Client: Which residue stands out at this site?

Consultant: A tryptophan in a loop of the target, bis(5'-nucleosyl)-tetraphosphatase [asymmetrical], with a cluster of glutamates nearby. The structures and binding effects we discuss are all computed predictions, with no experimental measurements behind them.

Client: Here is the target sequence: MPVEKSAGAVIFSRADKKVDERSFVSPRRSAPVIEYLLLHYQAGHWDFPKGNIEKGEKLEETVKREVKEETGIEDIKFISGFKESIKYFYKLKGRNVFKTVTFFLAEAETKKVKISWEHIDYQWLPYQEAIAQLTFKNAKEILKKANHFLSKKGV

And the starting design, a 69-residue minibinder: MTREEVRKRLRFVRKVKNLFEDMRYWLFENAEKFSGSGSRKKYLETLEKIEKIIEVLQDEKEALEKALE

Co-folded model of the target and the binder:
């Protein structure tokens, strides 16, 4: 049975909260807002950066390459202990193909994005907006796990 | 074609194939939304067209991989 393997990442940034001088909320030390990077693919869906593992690459190498190719972000820091997979079967030419996509969790040091030819847009979104924007149920589940993981780590 | 040109073409073919696989996955995830007889027929026809495109891309991918062996 053919196996196709890809790797990607849930990319997040700690956006500083803007101080709204007209707000009744006085505290200026609000917790940073976590925002997730979503890409709008040419096929019409919103998803994470991901791509095929090339011969000789470790999974993290694939993720760094694909994130750079798709978003221009070169400096990401992997969050230790998060590694979640999407797995499914489909038929191709009468053969079953097993597809797996392994997601890491990584912090981007910049929110500056230059999308590739694969995409028509990008957005940095907080959790609730990101979960609603994602197209696929399996991607929503990955984000749910990532957001939960970050809350437990105190990030 | 040089080996580097083959590698670039292979990356391109893989990325395009992945886009069509994502469309196919969406159809499977939402199959129950196409249960009426007319919409079911269109769903199956659309799925078949996407699968034929993926098959062409798979053949090209395999040829490019063989060229790198």

Each substitution is in the binder, and each mutant is compared with the working design, the best so far. Is R11Y+R14L predicted to be a poorer binder than the start?

Consultant: Yes, far poorer. In the binder's first helix, R11 forms salt bridges with target E54 and E69, while R14 rests against target N52. The mutant has no reliable placement, so its contacts are unknown. Removing positive charge beside an acidic patch is a plausible cause.

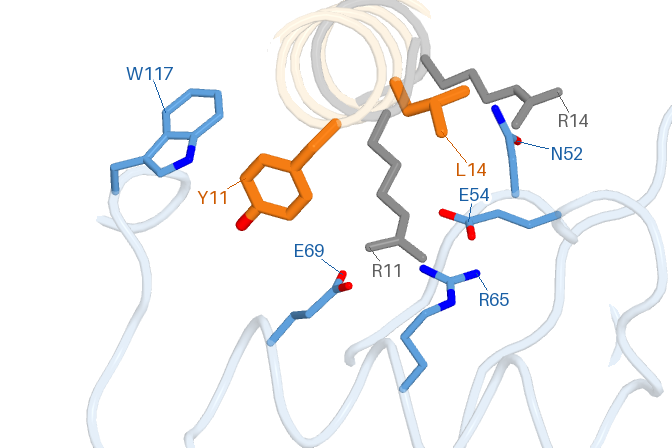
R11Y+R14L near target N52, E54 and E69, with old side chains gray, new ones orange and target residues blue. Each close-up shows one of several predicted models, with close polar atoms joined by dashes; a bond that most other predictions lack is treated as absent in the text.

Client: Any predicted binding penalty from F12L+D59M?

Consultant: None, and no bonus either. Leucine takes over from F12 against the tryptophan, target W117, suggesting that an aromatic ring is optional there. In the second helix, M59 gives up the salt bridge D59 makes with target K93. The starting design stays.

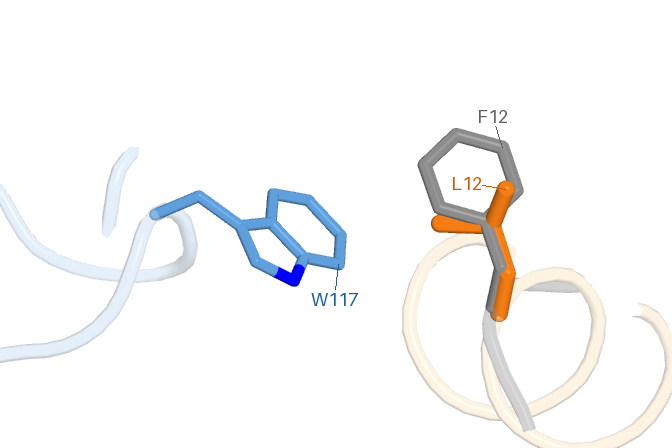
F12L beside target W117.

Client: Following D22E+W26Y, how does the modelled binding compare?

Consultant: It is comparable, so neither is kept. Binder E22 preserves the aspartate's hydrogen bond to target H45 and salt bridge with target K50, and still sits near the like charge of target D47. Binder Y26 lies against target F136, as tryptophan does, and adds T135. Both substitutions conserve the chemistry, which may explain the tie.

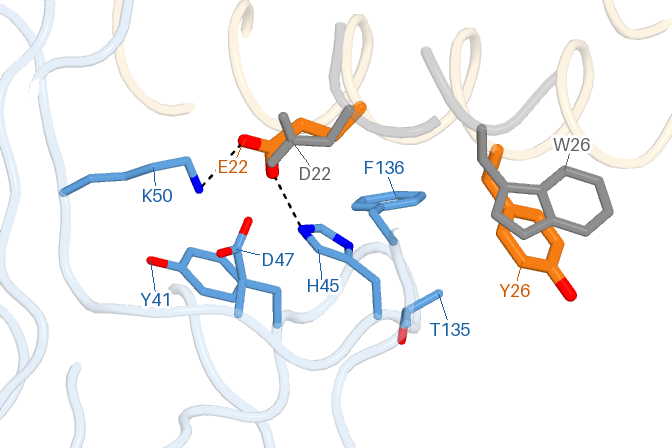
D22E+W26Y with target H45, D47, K50, T135 and F136.

Client: What's Y25D+I54T likely to do to binding?

Consultant: Likely diminish it. Binder Y25 nestles against target Y88, F136 and N138, hydrogen bonding to the last. Aspartate only grazes the two rings, whereas binder T54 still meets target L92. I suspect the short, charged side chain is a poor match for that aromatic surface.

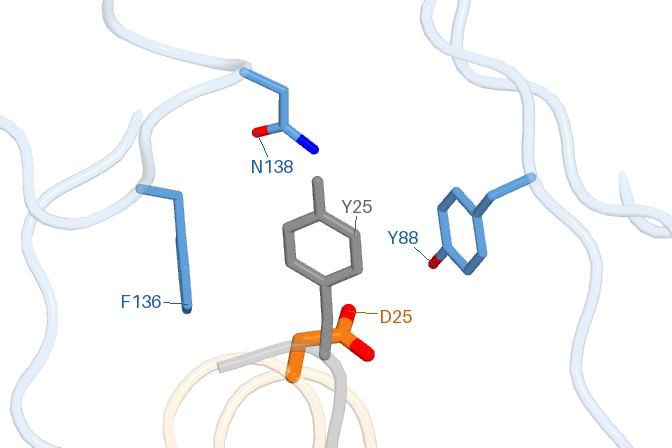
Y25D with target Y88, F136 and N138.

Client: Is R11S+E21Y expected to bind more poorly than the working design?

Consultant: Yes, much more poorly, and its position on the target is uncertain. Serine cannot replace the salt bridges of binder R11, and tyrosine cannot replace the one between binder E21 and target K99. Either loss could matter.

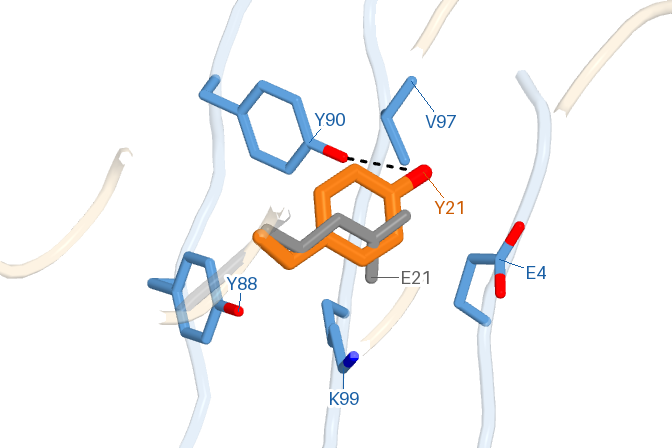
E21Y near target E4, Y90 and K99.

Client: Does A31E+Q58H carry a predicted penalty?

Consultant: None; it's a bonus, and this becomes the working design. Binder position 31 makes no lasting target contact with either side chain. Binder H58 leans on target L92 just as glutamine does, while binder I54 loses touch with it. These contacts don't explain the gain.

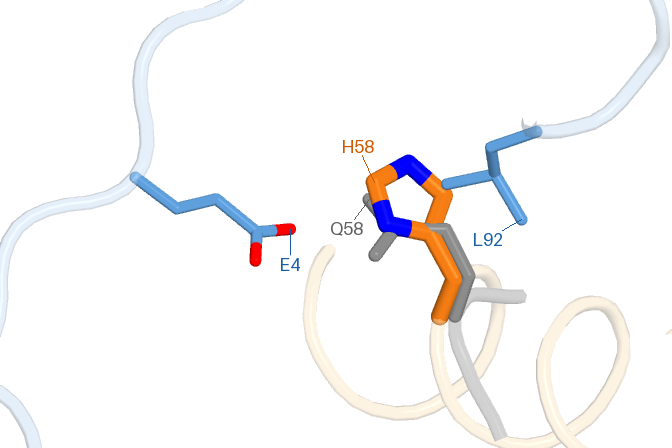
Q58H with target E4 and L92.

Client: With E21Y+H58V, how does predicted binding compare with that new working design?

Consultant: It is worse. Binder Y21 packs against and hydrogen bonds to target E4 and Y90, but the salt bridge to target K99 disappears, as does binder N18's hydrogen bond to that lysine. Binder V58 still reaches target L92. The new contacts may not repay what is lost at the lysine.

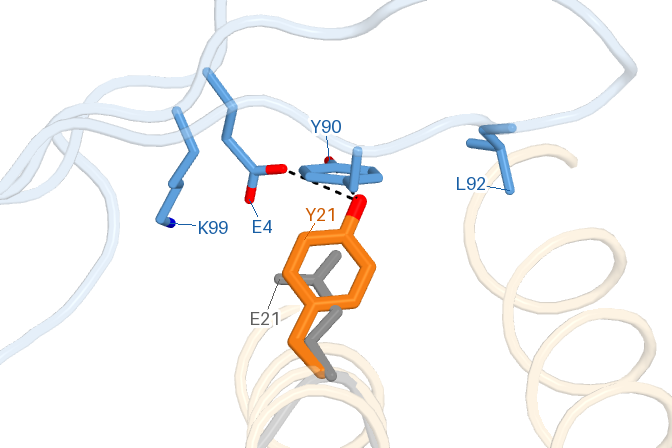
E21Y with target E4, Y90, L92 and K99.

Client: What is E21A+E55P likely to do?

Consultant: Likely diminish binding greatly. The binder shifts, A21 has no stable partner, and target K99 again loses both binder E21 and N18. Binder P55 still touches target L92 and K93, but proline lacks the backbone hydrogen a helix needs, so distortion could contribute.

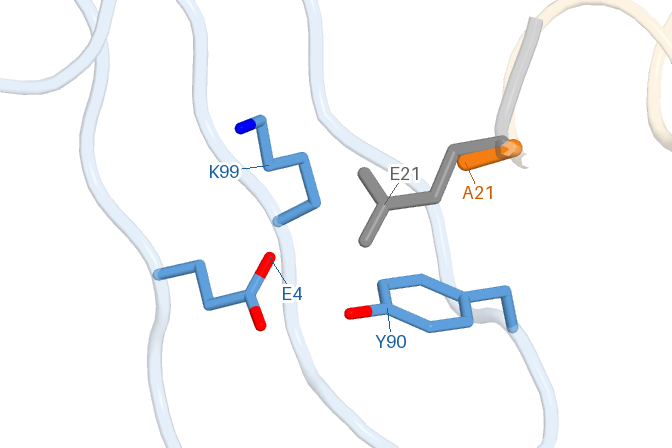
E21A near target E4, Y90 and K99.

Client: Is the R11P+L19F mutant a poorer binder in the predictions?

Consultant: Yes, by a wide margin, with no trustworthy binding arrangement. Proline removes binder R11's charge and may disturb the first helix. Phenylalanine adds bulk where binder L19 meets target Y41. Their effects can't be separated.

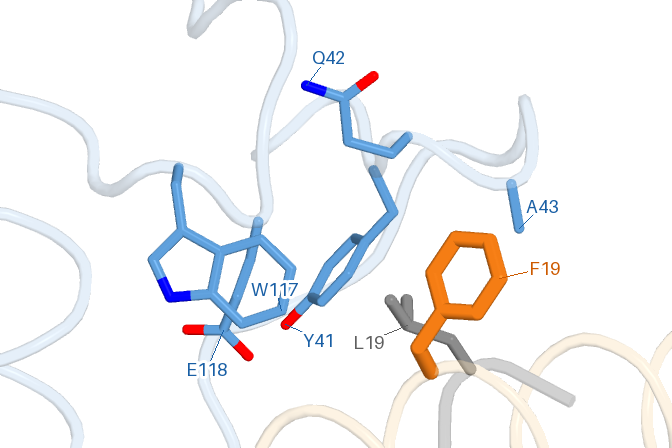
L19F near target Y41, A43 and W117.

Client: Any computed penalty from F12H+R14H?

Consultant: Yes, a penalty. The partners are unchanged, with binder H12 against target W117 and binder H14 against target N52, so the contacts leave it unexplained. Histidine is more polar than phenylalanine and, unlike arginine, mostly uncharged; either difference might count.

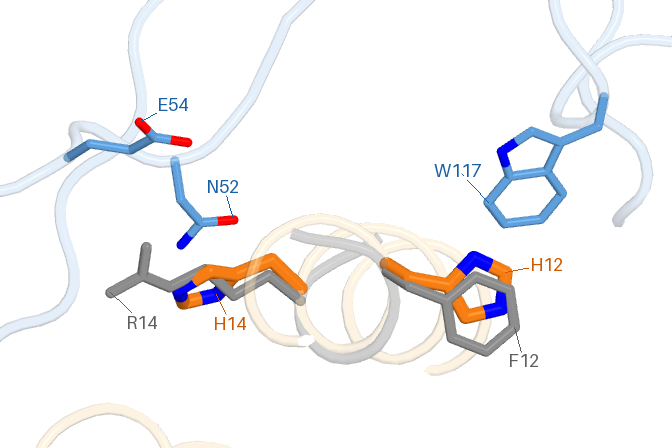
F12H+R14H with target N52, E54 and W117.

Client: After N18Y+D22H, how does the mutant compare?

Consultant: It is predicted to bind far worse, and cannot be placed with confidence. Binder N18's small amide hydrogen bonds to target N52 and K99, while binder D22 engages target H45 and K50. Rings at both positions may crowd this polar stretch.

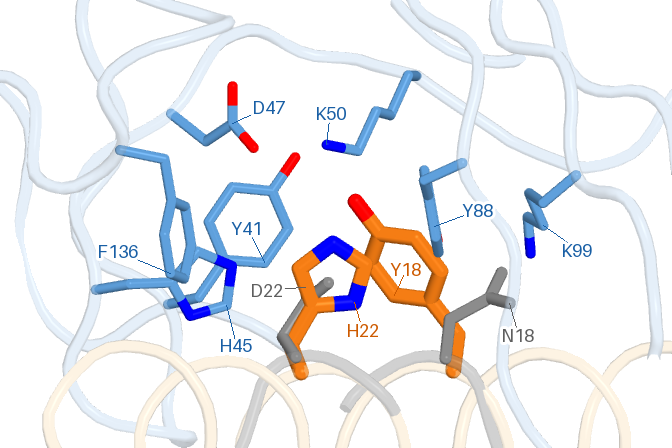
N18Y+D22H near target H45, K50 and K99.

Client: What's the likely effect of D59E+K66E?

Consultant: It likely enhances binding, and both go into the working design. Yet binder E59 loses the salt bridge to target K93, and binder position 66 has no steady partner before or after. Elsewhere, binder E21 settles against target K99, and binder E51 and I54 replace H58 against target L92. The benefit may be indirect.

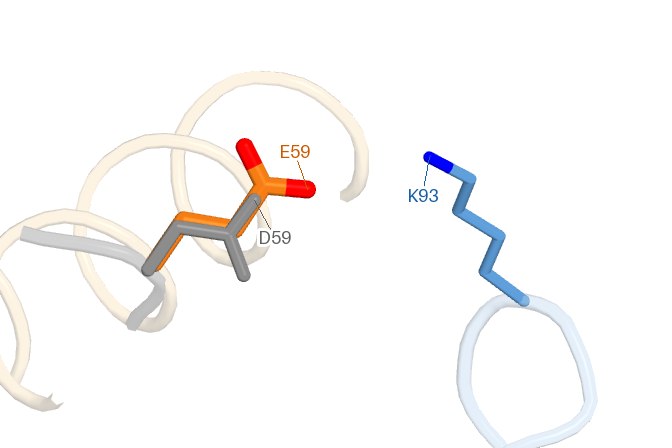
D59E beside target K93.

Client: Is R11V+K15R modelled as a poorer binder than this working design?

Consultant: Yes, far poorer. Binder V11 touches target E69 but forms no salt bridges. Binder R15 keeps the lysine's links to target E66, E69, E70 and E118. However, the binder shifts, parting its R14 and N18 from target N52 and its K17 from target E4. The charge at position 15 seems insufficient to hold it in place.

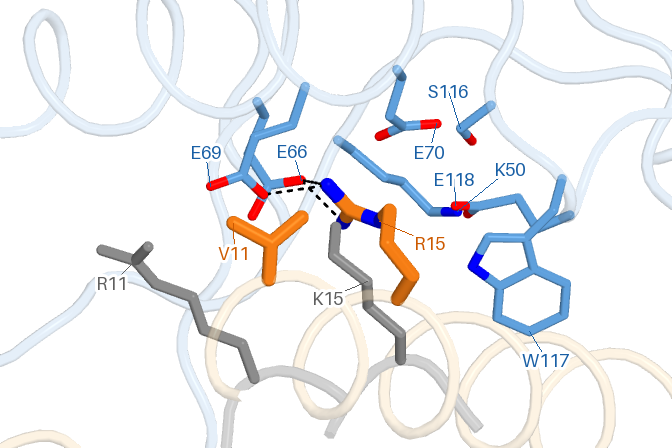
R11V+K15R with target E66, E69, E70, W117 and E118.

Client: Is any penalty expected from R11K+E55A?

Consultant: Yes, a large one. Binder K11 keeps the salt bridges to target E54 and E69. Binder A55 loses the glutamate's current salt bridge with target R95 and only brushes target L92 and K93. Binder K15 also leaves target E70, and binder V16 leaves target W117. The cost could lie at position 55, or lysine may be an imperfect stand-in for arginine.

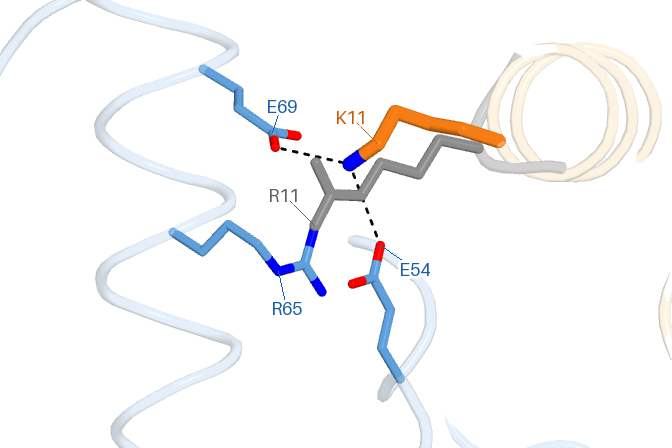
R11K with target E54, R65 and E69.

Client: Following D22A+E69D, where does predicted binding stand?

Consultant: It is better, making this the working design. Binder A22 still contacts target H45, giving up the hydrogen bond and the salt bridge with target K50 but escaping the like charge of target D47. At the binder's tail, D69 gains a salt bridge with target K55. Relieved repulsion, the new charge pair, or both could be responsible.

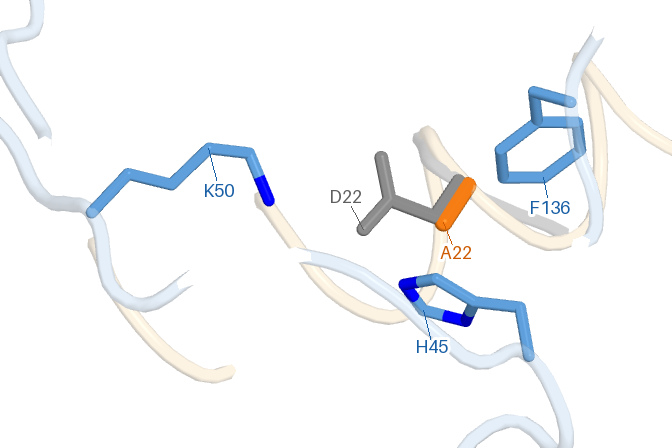
D22A with target H45, K50 and F136.

Client: What's R11F+Y25F likely to do to binding?

Consultant: Likely diminish it sharply, with no dependable fit to the target. Binder position 11 loses its charge, and position 25 keeps a ring but loses the hydroxyl available to target N138. With both changed, the hydroxyl's worth stays unknown.

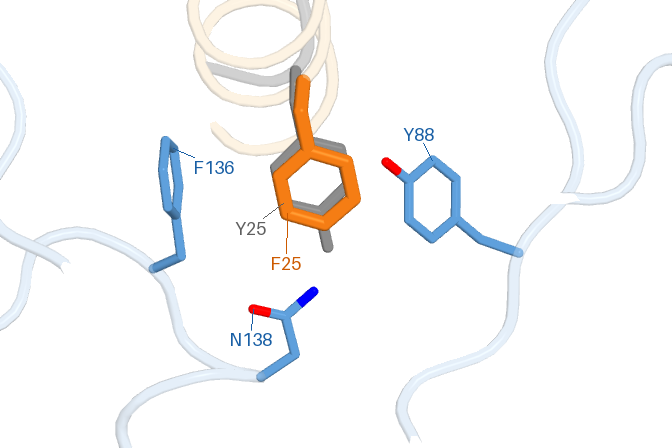
Y25F near target Y88, F136 and N138.

Client: Is F12L+K17I predicted to be a poorer binder?

Consultant: Yes, poorer. Binder L12 again lies against target W117, but I17 finds no lasting partner, ending K17's salt bridge with target E4. Binder E55 also loses target R95. Since F12L appears in an earlier neutral mutant, K17I is the likelier cause, though the backgrounds differ.

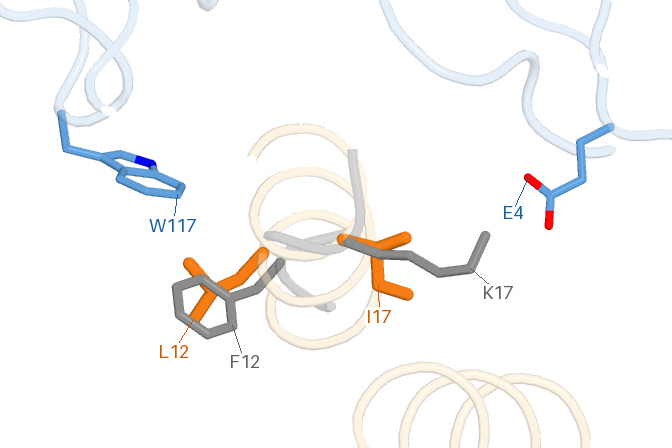
F12L+K17I with target E4 and W117.

Client: Any modelled penalty from R11Y+K52Q?

Consultant: Yes, a penalty. Binder Y11 packs and hydrogen bonds with target W117 in place of the salt bridges to target E54 and E69, and binder K15 loses that E69 too. Binder K52 only skims target K93, and Q52 has no steady contact. The tryptophan contact seems not to make up for the lost charge pairs.

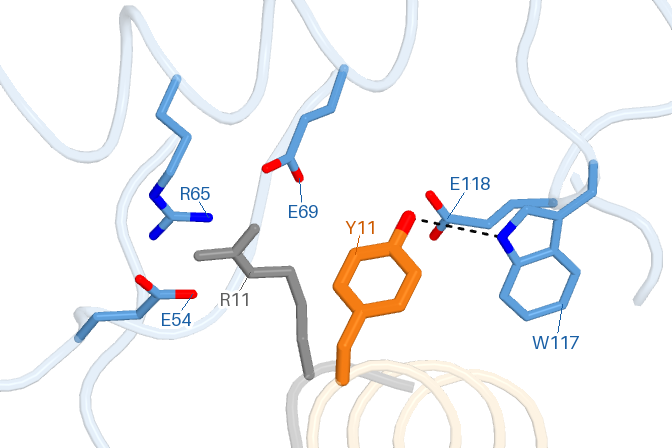
R11Y with target E54, E69, W117 and E118.

Client: Which design is best overall?

Consultant: The one carrying D22A+A31E+Q58H+D59E+K66E+E69D. It is predicted to bind far better than the start, with a confidently modelled interface.

Its sequence is: MTREEVRKRLRFVRKVKNLFEAMRYWLFENEEKFSGSGSRKKYLETLEKIEKIIEVLHEEKEALEEALD

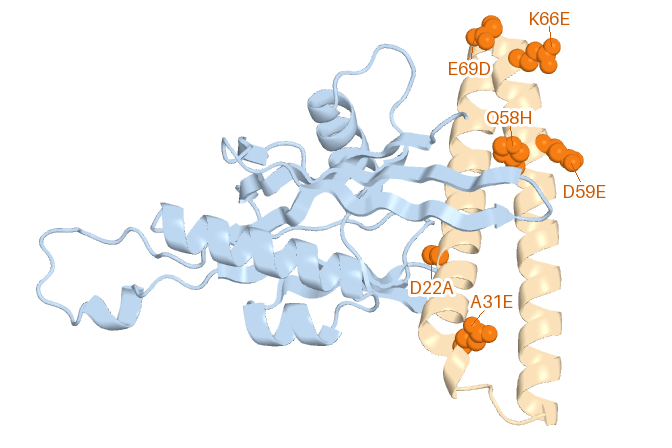
The final complex, with the target pale blue, the binder pale orange and side chains that differ from the start as orange spheres.

Client: So what does this target want from a binder?

Consultant: The predictions favor a first helix with positive charge facing the glutamates: binder R11 for target E54 and E69, and binder K15 for target E66, E69 and E118. Every mutant replacing R11 fares worse, though each has a second substitution. Binder K17 pairs with target E4, and binder N18 and E21 with target K99.

They also favor hydrophobic side chains at binder positions 12 and 16 against target W117, and aromatic ones at 25 and 26 against target F136. Alanine suffices at binder position 22. Binder E55 meets target L92 and R95, and the acidic tail meets target K55.

They argue against removing the charges at binder positions 11, 17, 21 and 55, putting proline in the helices, aspartate at 25, or rings at both 18 and 22. All substitutions come in pairs, so these preferences remain inferences.